# Side-chain swaps in an antibody against a Neisseriaceae HMA domain

The binder, an antibody Fv, covers a helix, neighbouring strands and adjoining loops on an HMA domain-containing protein from Neisseriaceae. This surface mixes charged side chains with exposed nonpolar ones. All structures and binding effects described here are predictions, and none has been measured.

Target sequence: MSQSKMTITGLSNKADADKVAENTASVVGVKFVNVNYEQGFAIITHGDDFDAEAFKAAVNNLGFTAA

Starting antibody: VH: QVQLQESGPGLVKPSETLSLTCSVSGASISDFAWIWIRQPAGKGLEWIGRFYIYGEAYYNPSLRSRVTMSVDTSKNQFSLKLTSVTAADTAVYYCARDAAYSLFGGSGYYWGQGTLVTVSS VL: DIQMTQSPATLSASVGDRVSITCRASQSVYSYLAWYQQKPGKAPKLLIYKASNLQSGVPSRFSGSGSGSEFTLTISSLQPDDFAIYYCQQDNNSPDTFGQGTKVEIK

Heavy- and light-chain residues carry the prefixes H: and L:, and target residues have none. Numbering runs sequentially along each chain and follows no antibody scheme. Each step is compared with the parent sequence, the best design up to that point.

## Step 1: L:N92L

In CDR-L3, L:Asn92 rests against Asn13 and hydrogen-bonds to the Ala15 backbone, while its own backbone bonds to Lys14 and Tyr37. The swap is predicted to stabilize the complex and is kept. Leucine preserves the bonds to Lys14 and Tyr37 and covers both Asn13 and Ala15, suggesting that nonpolar contact suits this spot. Among changes elsewhere, L:Lys50 gains a salt bridge with Asp18.

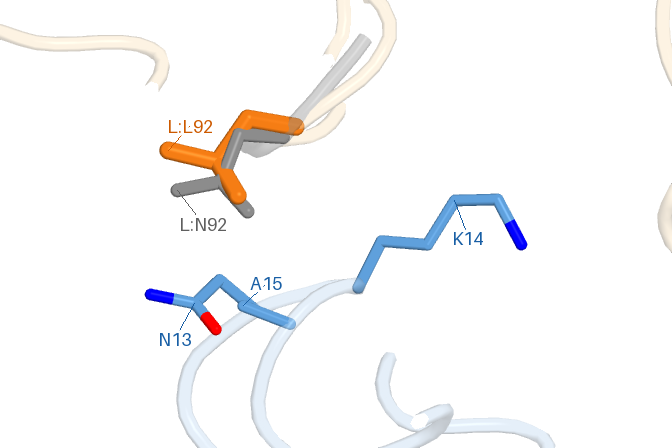
L:N92L, with the old side chain gray, the new one orange, and target residues Asn13, Lys14 and Ala15 blue. Only one of the repeated predictions is pictured each time, with dashes for its possible hydrogen bonds; only those that persist from model to model count as bonds in the text.

## Step 2: H:R50M, H:G55R, L:S94D

H:Arg50 forms a salt bridge with Glu38, H:Gly55 grazes Gln39 and Phe41, and L:Ser94 hydrogen-bonds to Tyr37 and Glu38. A large predicted loss follows, and the parent sequence stands. The variant cannot be placed reliably. Removing a positive partner of Glu38 while adding a negative neighbour is a plausible cause, though no swap is isolated.

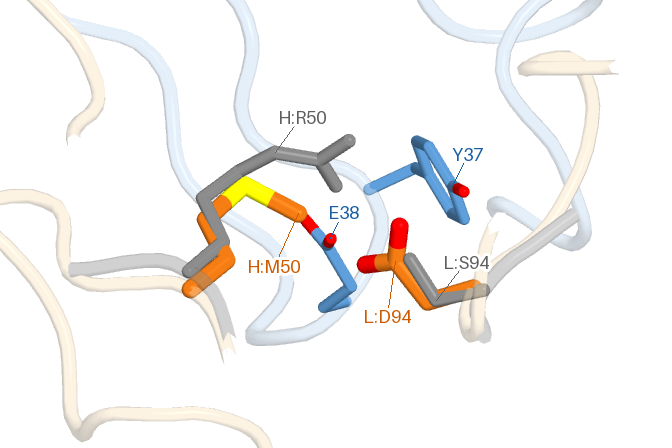
L:S94D and H:R50M near Tyr37 and Glu38, with the variant laid onto the parent's pose.

## Step 3: H:E56S, H:S102P, H:G106V, L:N93R

The H:Glu56 backbone bonds to Gln39, H:Ser102 brushes Asn34, H:Gly106 has no lasting contact, and L:Asn93 bonds to the Ser12 backbone. This variant is predicted to bind more tightly and becomes the parent sequence. H:Pro102 now meets Phe32, H:Ser56 and L:Arg93 make only faint contacts, and H:Val106 stays clear. Elsewhere H:Tyr52 gains a hydrogen bond to Glu38, and H:Tyr101 moves from Asn36 to Lys14. These contacts may help, but the credit belongs to the group.

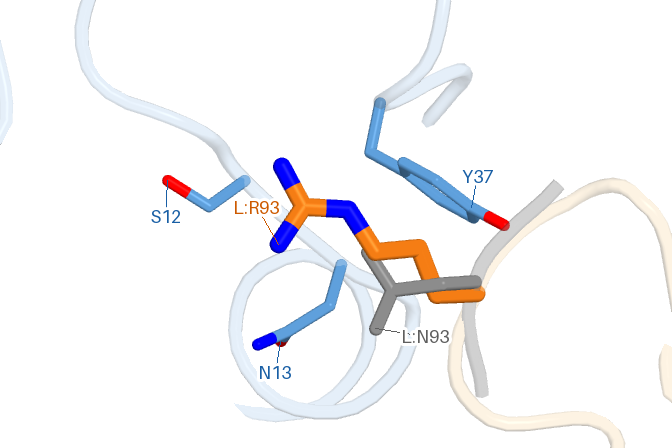
L:N93R beside Ser12, Asn13 and Tyr37.

## Step 4: H:Y54F

H:Tyr54 in CDR-H2 hydrogen-bonds to Gln3 and lies against Ile43. Predicted binding is essentially unchanged, and the swap is not kept. Phenylalanine touches both residues without the hydrogen bond, so the hydroxyl appears dispensable.

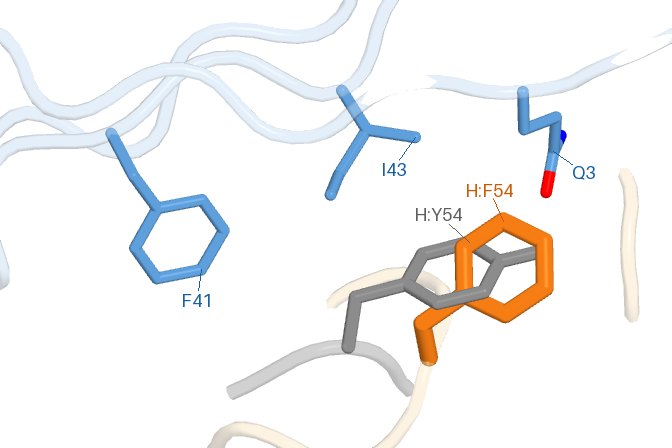
H:Y54F with Gln3, Phe41 and Ile43.

## Step 5: H:I53V

The adjacent H:Ile53 has no persistent contact with the target. Shortening it is predicted to be neutral, so isoleucine stays. Valine is equally uninvolved, and the bond from H:Tyr52 to Glu38 disappears at no evident cost.

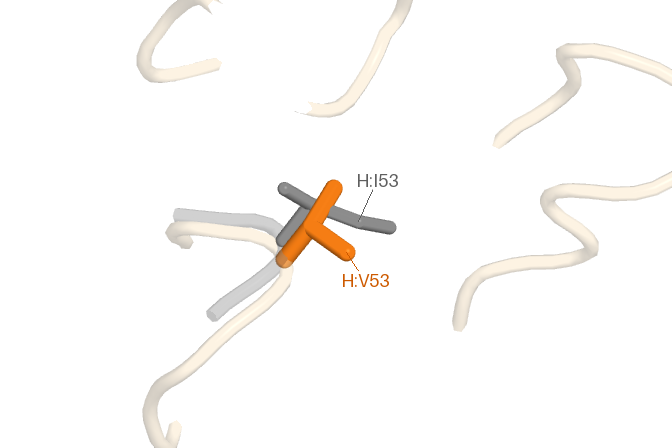
H:I53V, with no target residue close enough to draw.

## Step 6: H:Y54M, L:Y32Q, L:L92F, L:S94Y

H:Tyr54 contacts Gln3 and Ile43, while L:Tyr32 lies across Lys14, Ala15 and Asp18, hydrogen-bonding to the last. L:Leu92 adjoins Asn13 through Ala15, and L:Ser94 bonds to Tyr37 and Glu38. Together the swaps are predicted to destabilize the complex severely and are discarded. No dependable pose emerges. Losing two rings and crowding CDR-L3 with two others could each contribute.

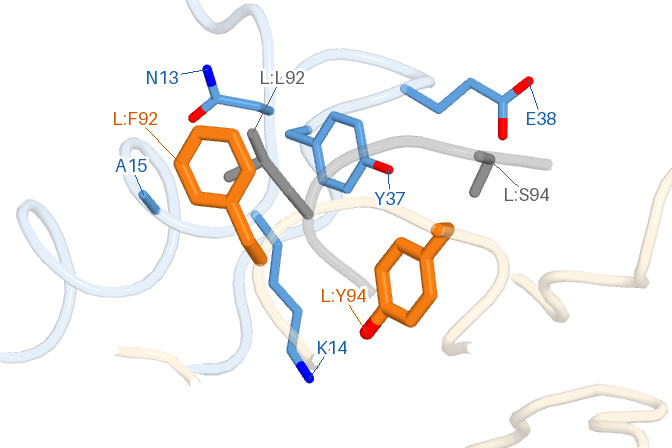
L:L92F and L:S94Y with Asn13, Lys14, Ala15, Tyr37 and Glu38.

## Step 7: H:G55W

H:Gly55 makes no sustained contact in the current parent sequence. With tryptophan here, the antibody is predicted to bind more weakly, and glycine remains. The indole reaches Asn34, Val35, Asn36 and Phe41, but H:Tyr54 leaves Ile43, and H:Tyr52 trades its Asn36 contact and Glu38 bond for Asn34. The added bulk seems to displace its neighbours.

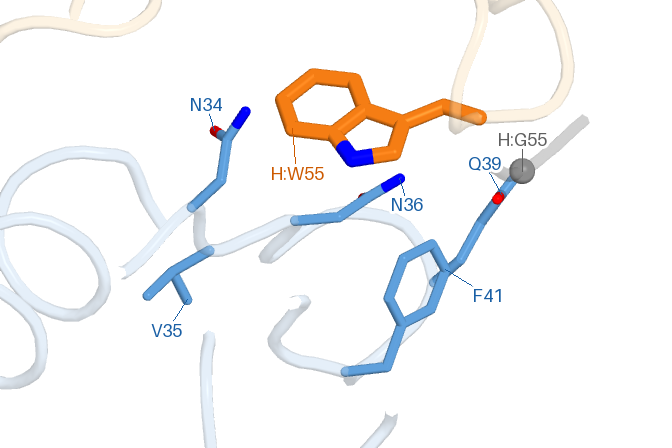
H:G55W among Asn34, Val35, Asn36, Gln39 and Phe41.

## Step 8: H:A57M, H:A100L, L:L92P, L:S94L

H:Ala57 and H:Ala100 skim Gln39 and Lys14, respectively. L:Leu92 covers Asn13 and Ala15 and pairs with the Lys14 backbone, while L:Ser94 holds Tyr37 and Glu38. The predicted loss is large, and nothing is carried forward. The pose is too uncertain to supply contacts, although proline might distort the CDR-L3 backbone that bonds to the target.

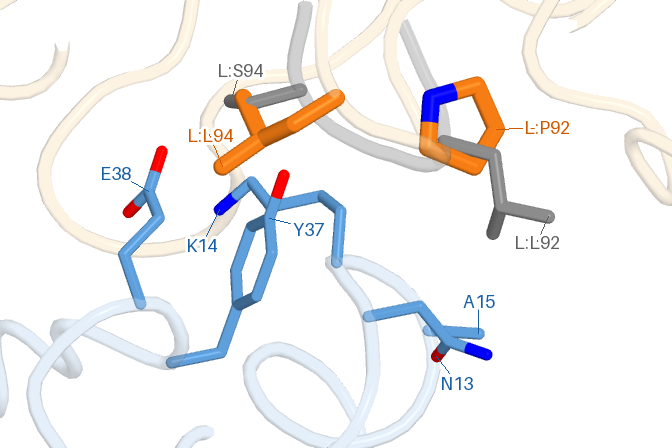
L:L92P and L:S94L laid onto the parent's pose, near Asn13, Lys14, Ala15, Tyr37 and Glu38.

## Step 9: L:D91K

L:Asp91 has only marginal contact with Lys14. Reversing its charge is predicted to weaken binding greatly, so aspartate is retained. Lysine is just as peripheral, yet the pose shifts, separating H:Tyr101 from Lys14 and L:Lys50 from Asp18. Repulsion from Lys14 may be responsible, since charges act beyond touching distance.

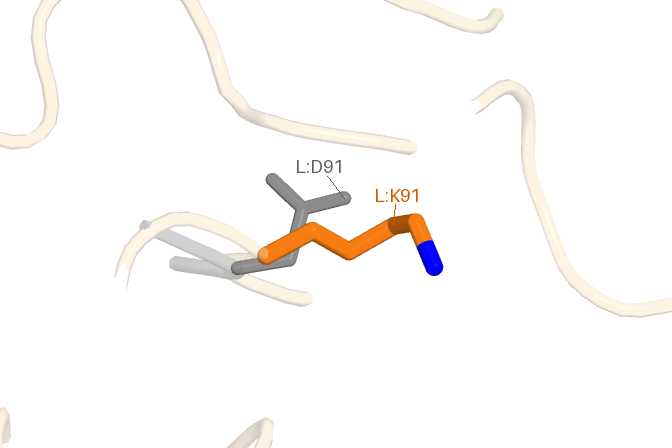
L:D91K, with no target residue near enough to be shown.

## Step 10: H:Y52R, H:Y101I, L:L92S

H:Tyr52 contacts Asn36 and bonds to Glu38, H:Tyr101 leans on Lys14, and L:Leu92 covers Asn13 and Ala15. The set brings a predicted loss and is dropped. H:Arg52 forms a salt bridge with Glu38 and H:Ile101 still meets Lys14, but L:Ser92 keeps only the backbone bond to Lys14. Lost packing there, along with the broken bridge from L:Lys50 to Asp18, may outweigh the new charge pair.

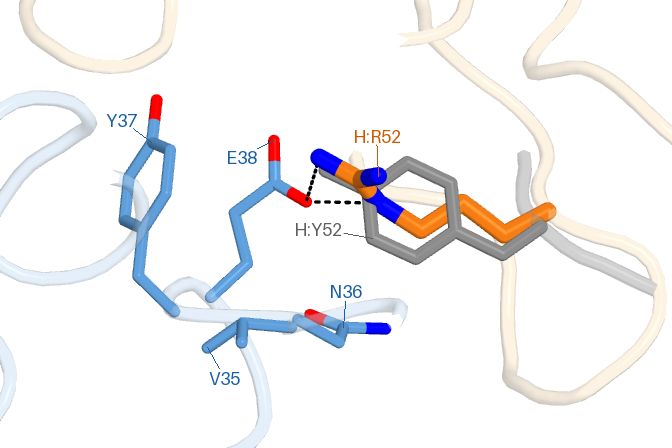
H:Y52R beside Val35, Asn36, Tyr37 and Glu38.

## Step 11: L:Y32E

From CDR-L1, L:Tyr32 spans Lys14, Ala15 and Asp18 on the helix. Glutamate is predicted to destabilize the complex strongly and is rejected. It forms a salt bridge with Lys14 but sits near the like-charged Asp18, and the antibody shifts. Both repulsion and the missing ring could matter.

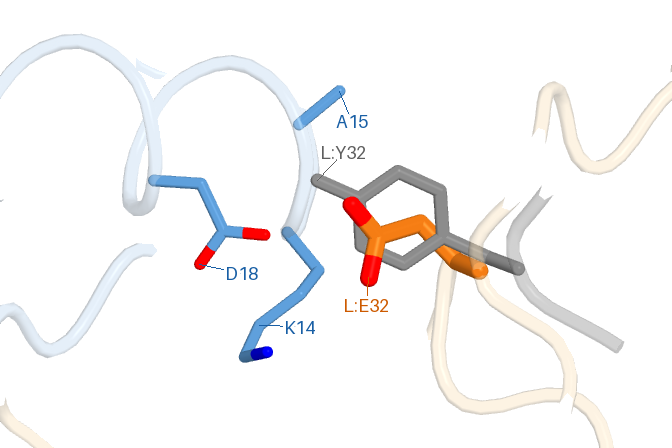
L:Y32E against Lys14, Ala15 and Asp18.

## Step 12: H:F104V

H:Phe104 in CDR-H3 lies along Asp18, Ala21 and Glu22. The swap leaves predicted binding about level and is not adopted. Valine loses Ala21 but reaches the other two, which apparently suffices.

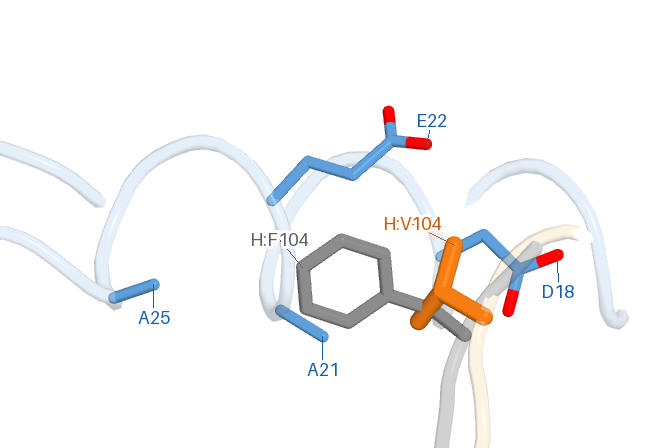
H:F104V with Asp18, Ala21, Glu22 and Ala25.

## Step 13: L:Y32S

This swap puts a small, neutral side chain where L:Tyr32 covers Lys14, Ala15 and Asp18. The variant is predicted to bind far more weakly, and tyrosine stays. Serine holds no stable contact and the pose moves, although L:Asp91 gains a salt bridge with Lys14. Because serine adds no charge, repulsion is probably not the whole explanation for step 11.

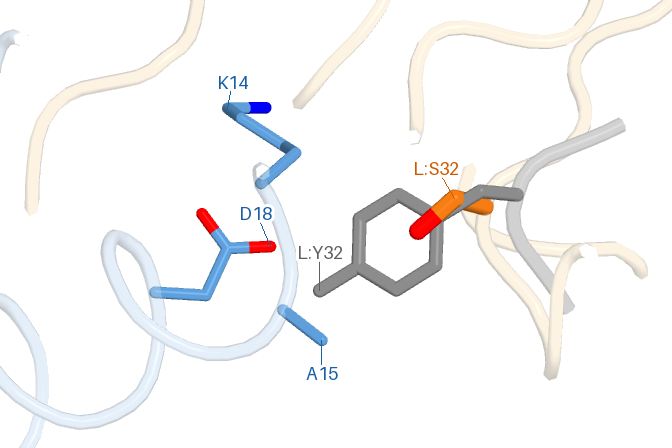
L:Y32S near Lys14, Ala15 and Asp18.

## Step 14: H:Y52P, H:Y54F, H:G105S

H:Tyr52 engages Asn36 and Glu38, H:Tyr54 engages Gln3 and Ile43, and H:Gly105 has no regular partner. The result is a predicted gain, and all three swaps enter the parent sequence. H:Pro52 only grazes Asn36, and H:Ser105 stays off the target. H:Phe54 now nestles against Asn34, Phe41 and Ile43, with a backbone bond to Asn36. Since H:Y54F alone is neutral in step 4, the gain probably needs its companions, perhaps because proline reshapes the loop.

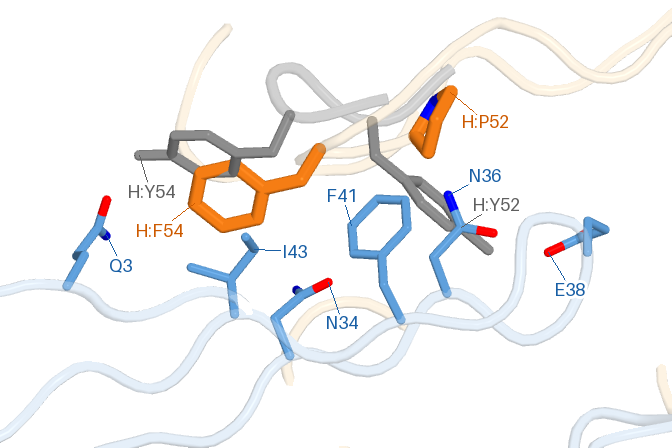
H:Y54F and H:Y52P with Gln3, Asn34, Asn36, Glu38, Phe41 and Ile43.

## Step 15: H:P102Y, L:Y32E, L:L92D, L:R93V

H:Pro102 meets Phe32, L:Tyr32 and L:Leu92 cover the start of the helix, and L:Arg93 brushes Ser12, Asn13 and Tyr37. The combination is predicted to destabilize the complex and is set aside. H:Tyr102 retains Phe32, and L:Val93 remains peripheral. L:Glu32 again pairs with Lys14 close to Asp18, while L:Asp92 adds hydrogen bonds to Asn13 and the Lys14 and Ala15 backbone. These bonds may explain the milder loss than in step 11, though the parent sequence also differs.

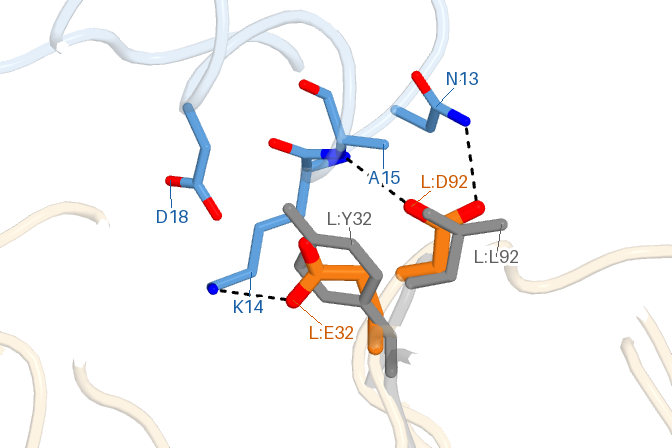
L:L92D and L:Y32E beside Asn13, Lys14, Ala15 and Asp18.

## Step 16: H:P102S

H:Pro102, which rests on Phe32, reverts to serine. No appreciable change in binding is predicted, and proline is retained. Serine lets go of Phe32, and H:Phe104 loses Ala21 and Glu22, suggesting that these contacts contribute little here.

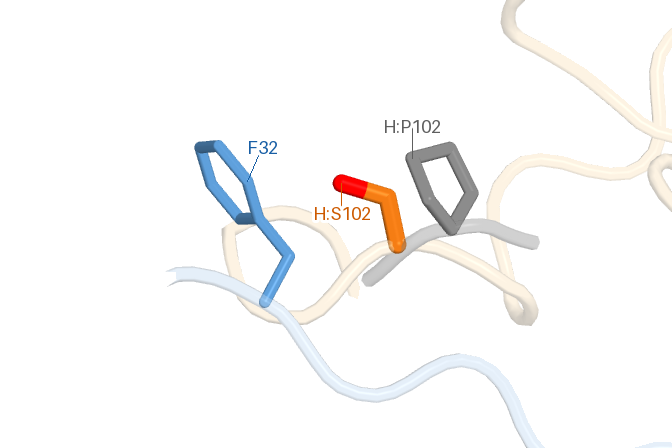
H:P102S next to Phe32.

## Step 17: L:Y32G

Glycine removes the L:Tyr32 side chain from Lys14, Ala15 and Asp18. A large predicted loss results, leaving the parent sequence in place. Glycine makes no lasting contact, which supports the inference that tyrosine's packing, its bond to Asp18, or both anchor this region.

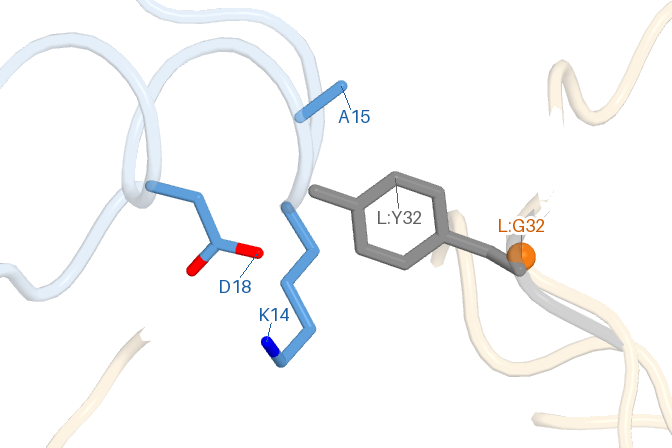
L:Y32G facing Lys14, Ala15 and Asp18.

## Step 18: L:S94A

L:Ser94 bonds to Tyr37 and Glu38 through its hydroxyl and to Tyr37 through its backbone. Alanine is predicted to bind about equally well and is not taken up. Only the backbone bond survives, so the lost hydroxyl alone is unlikely to explain steps 2, 6 and 8.

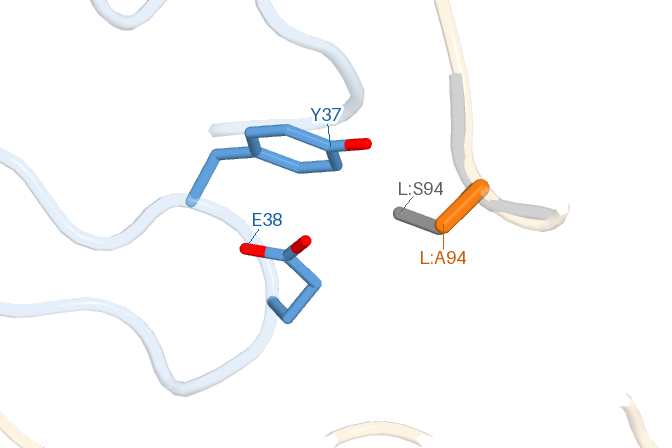
L:S94A beside Tyr37 and Glu38.

## The resulting design and what the target favors

The best design comes from step 14 and is predicted to bind far more tightly than the starting antibody, with a confidently modelled interface. It carries H:Y52P, H:Y54F, H:E56S, H:S102P, H:G105S, H:G106V, L:N92L and L:N93R.

Final antibody: VH: QVQLQESGPGLVKPSETLSLTCSVSGASISDFAWIWIRQPAGKGLEWIGRFPIFGSAYYNPSLRSRVTMSVDTSKNQFSLKLTSVTAADTAVYYCARDAAYPLFSVSGYYWGQGTLVTVSS VL: DIQMTQSPATLSASVGDRVSITCRASQSVYSYLAWYQQKPGKAPKLLIYKASNLQSGVPSRFSGSGSGSEFTLTISSLQPDDFAIYYCQQDLRSPDTFGQGTKVEIK

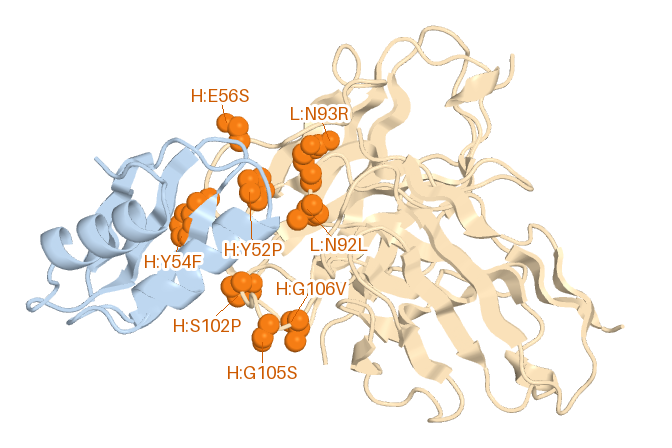
The final complex, with the target pale blue, the binder pale orange and the changed side chains as orange spheres.

At the target's helix, the predictions most clearly favor L:Tyr32, whose ring covers Lys14 and Ala15 and whose hydroxyl reaches Asp18. They also favor nonpolar L:Leu92, the only gain traced to a single swap, and acidic L:Asp91 over lysine. On the strands, they favor aromatic H:Phe54 against Phe41 and Ile43, in company with H:Pro52 and H:Ser105, and a small H:Gly55. A positive H:Arg50 opposite Glu38 and a small residue at L:94 also appear useful, though that evidence rests on combined swaps. H:53, H:102 and H:104 each tolerate the smaller residue tried.

The predictions disfavor a small or acidic residue at L:32, a positive charge at L:91 and bulk at H:55. They suggest avoiding a new contact or salt bridge when it costs the packing already in place.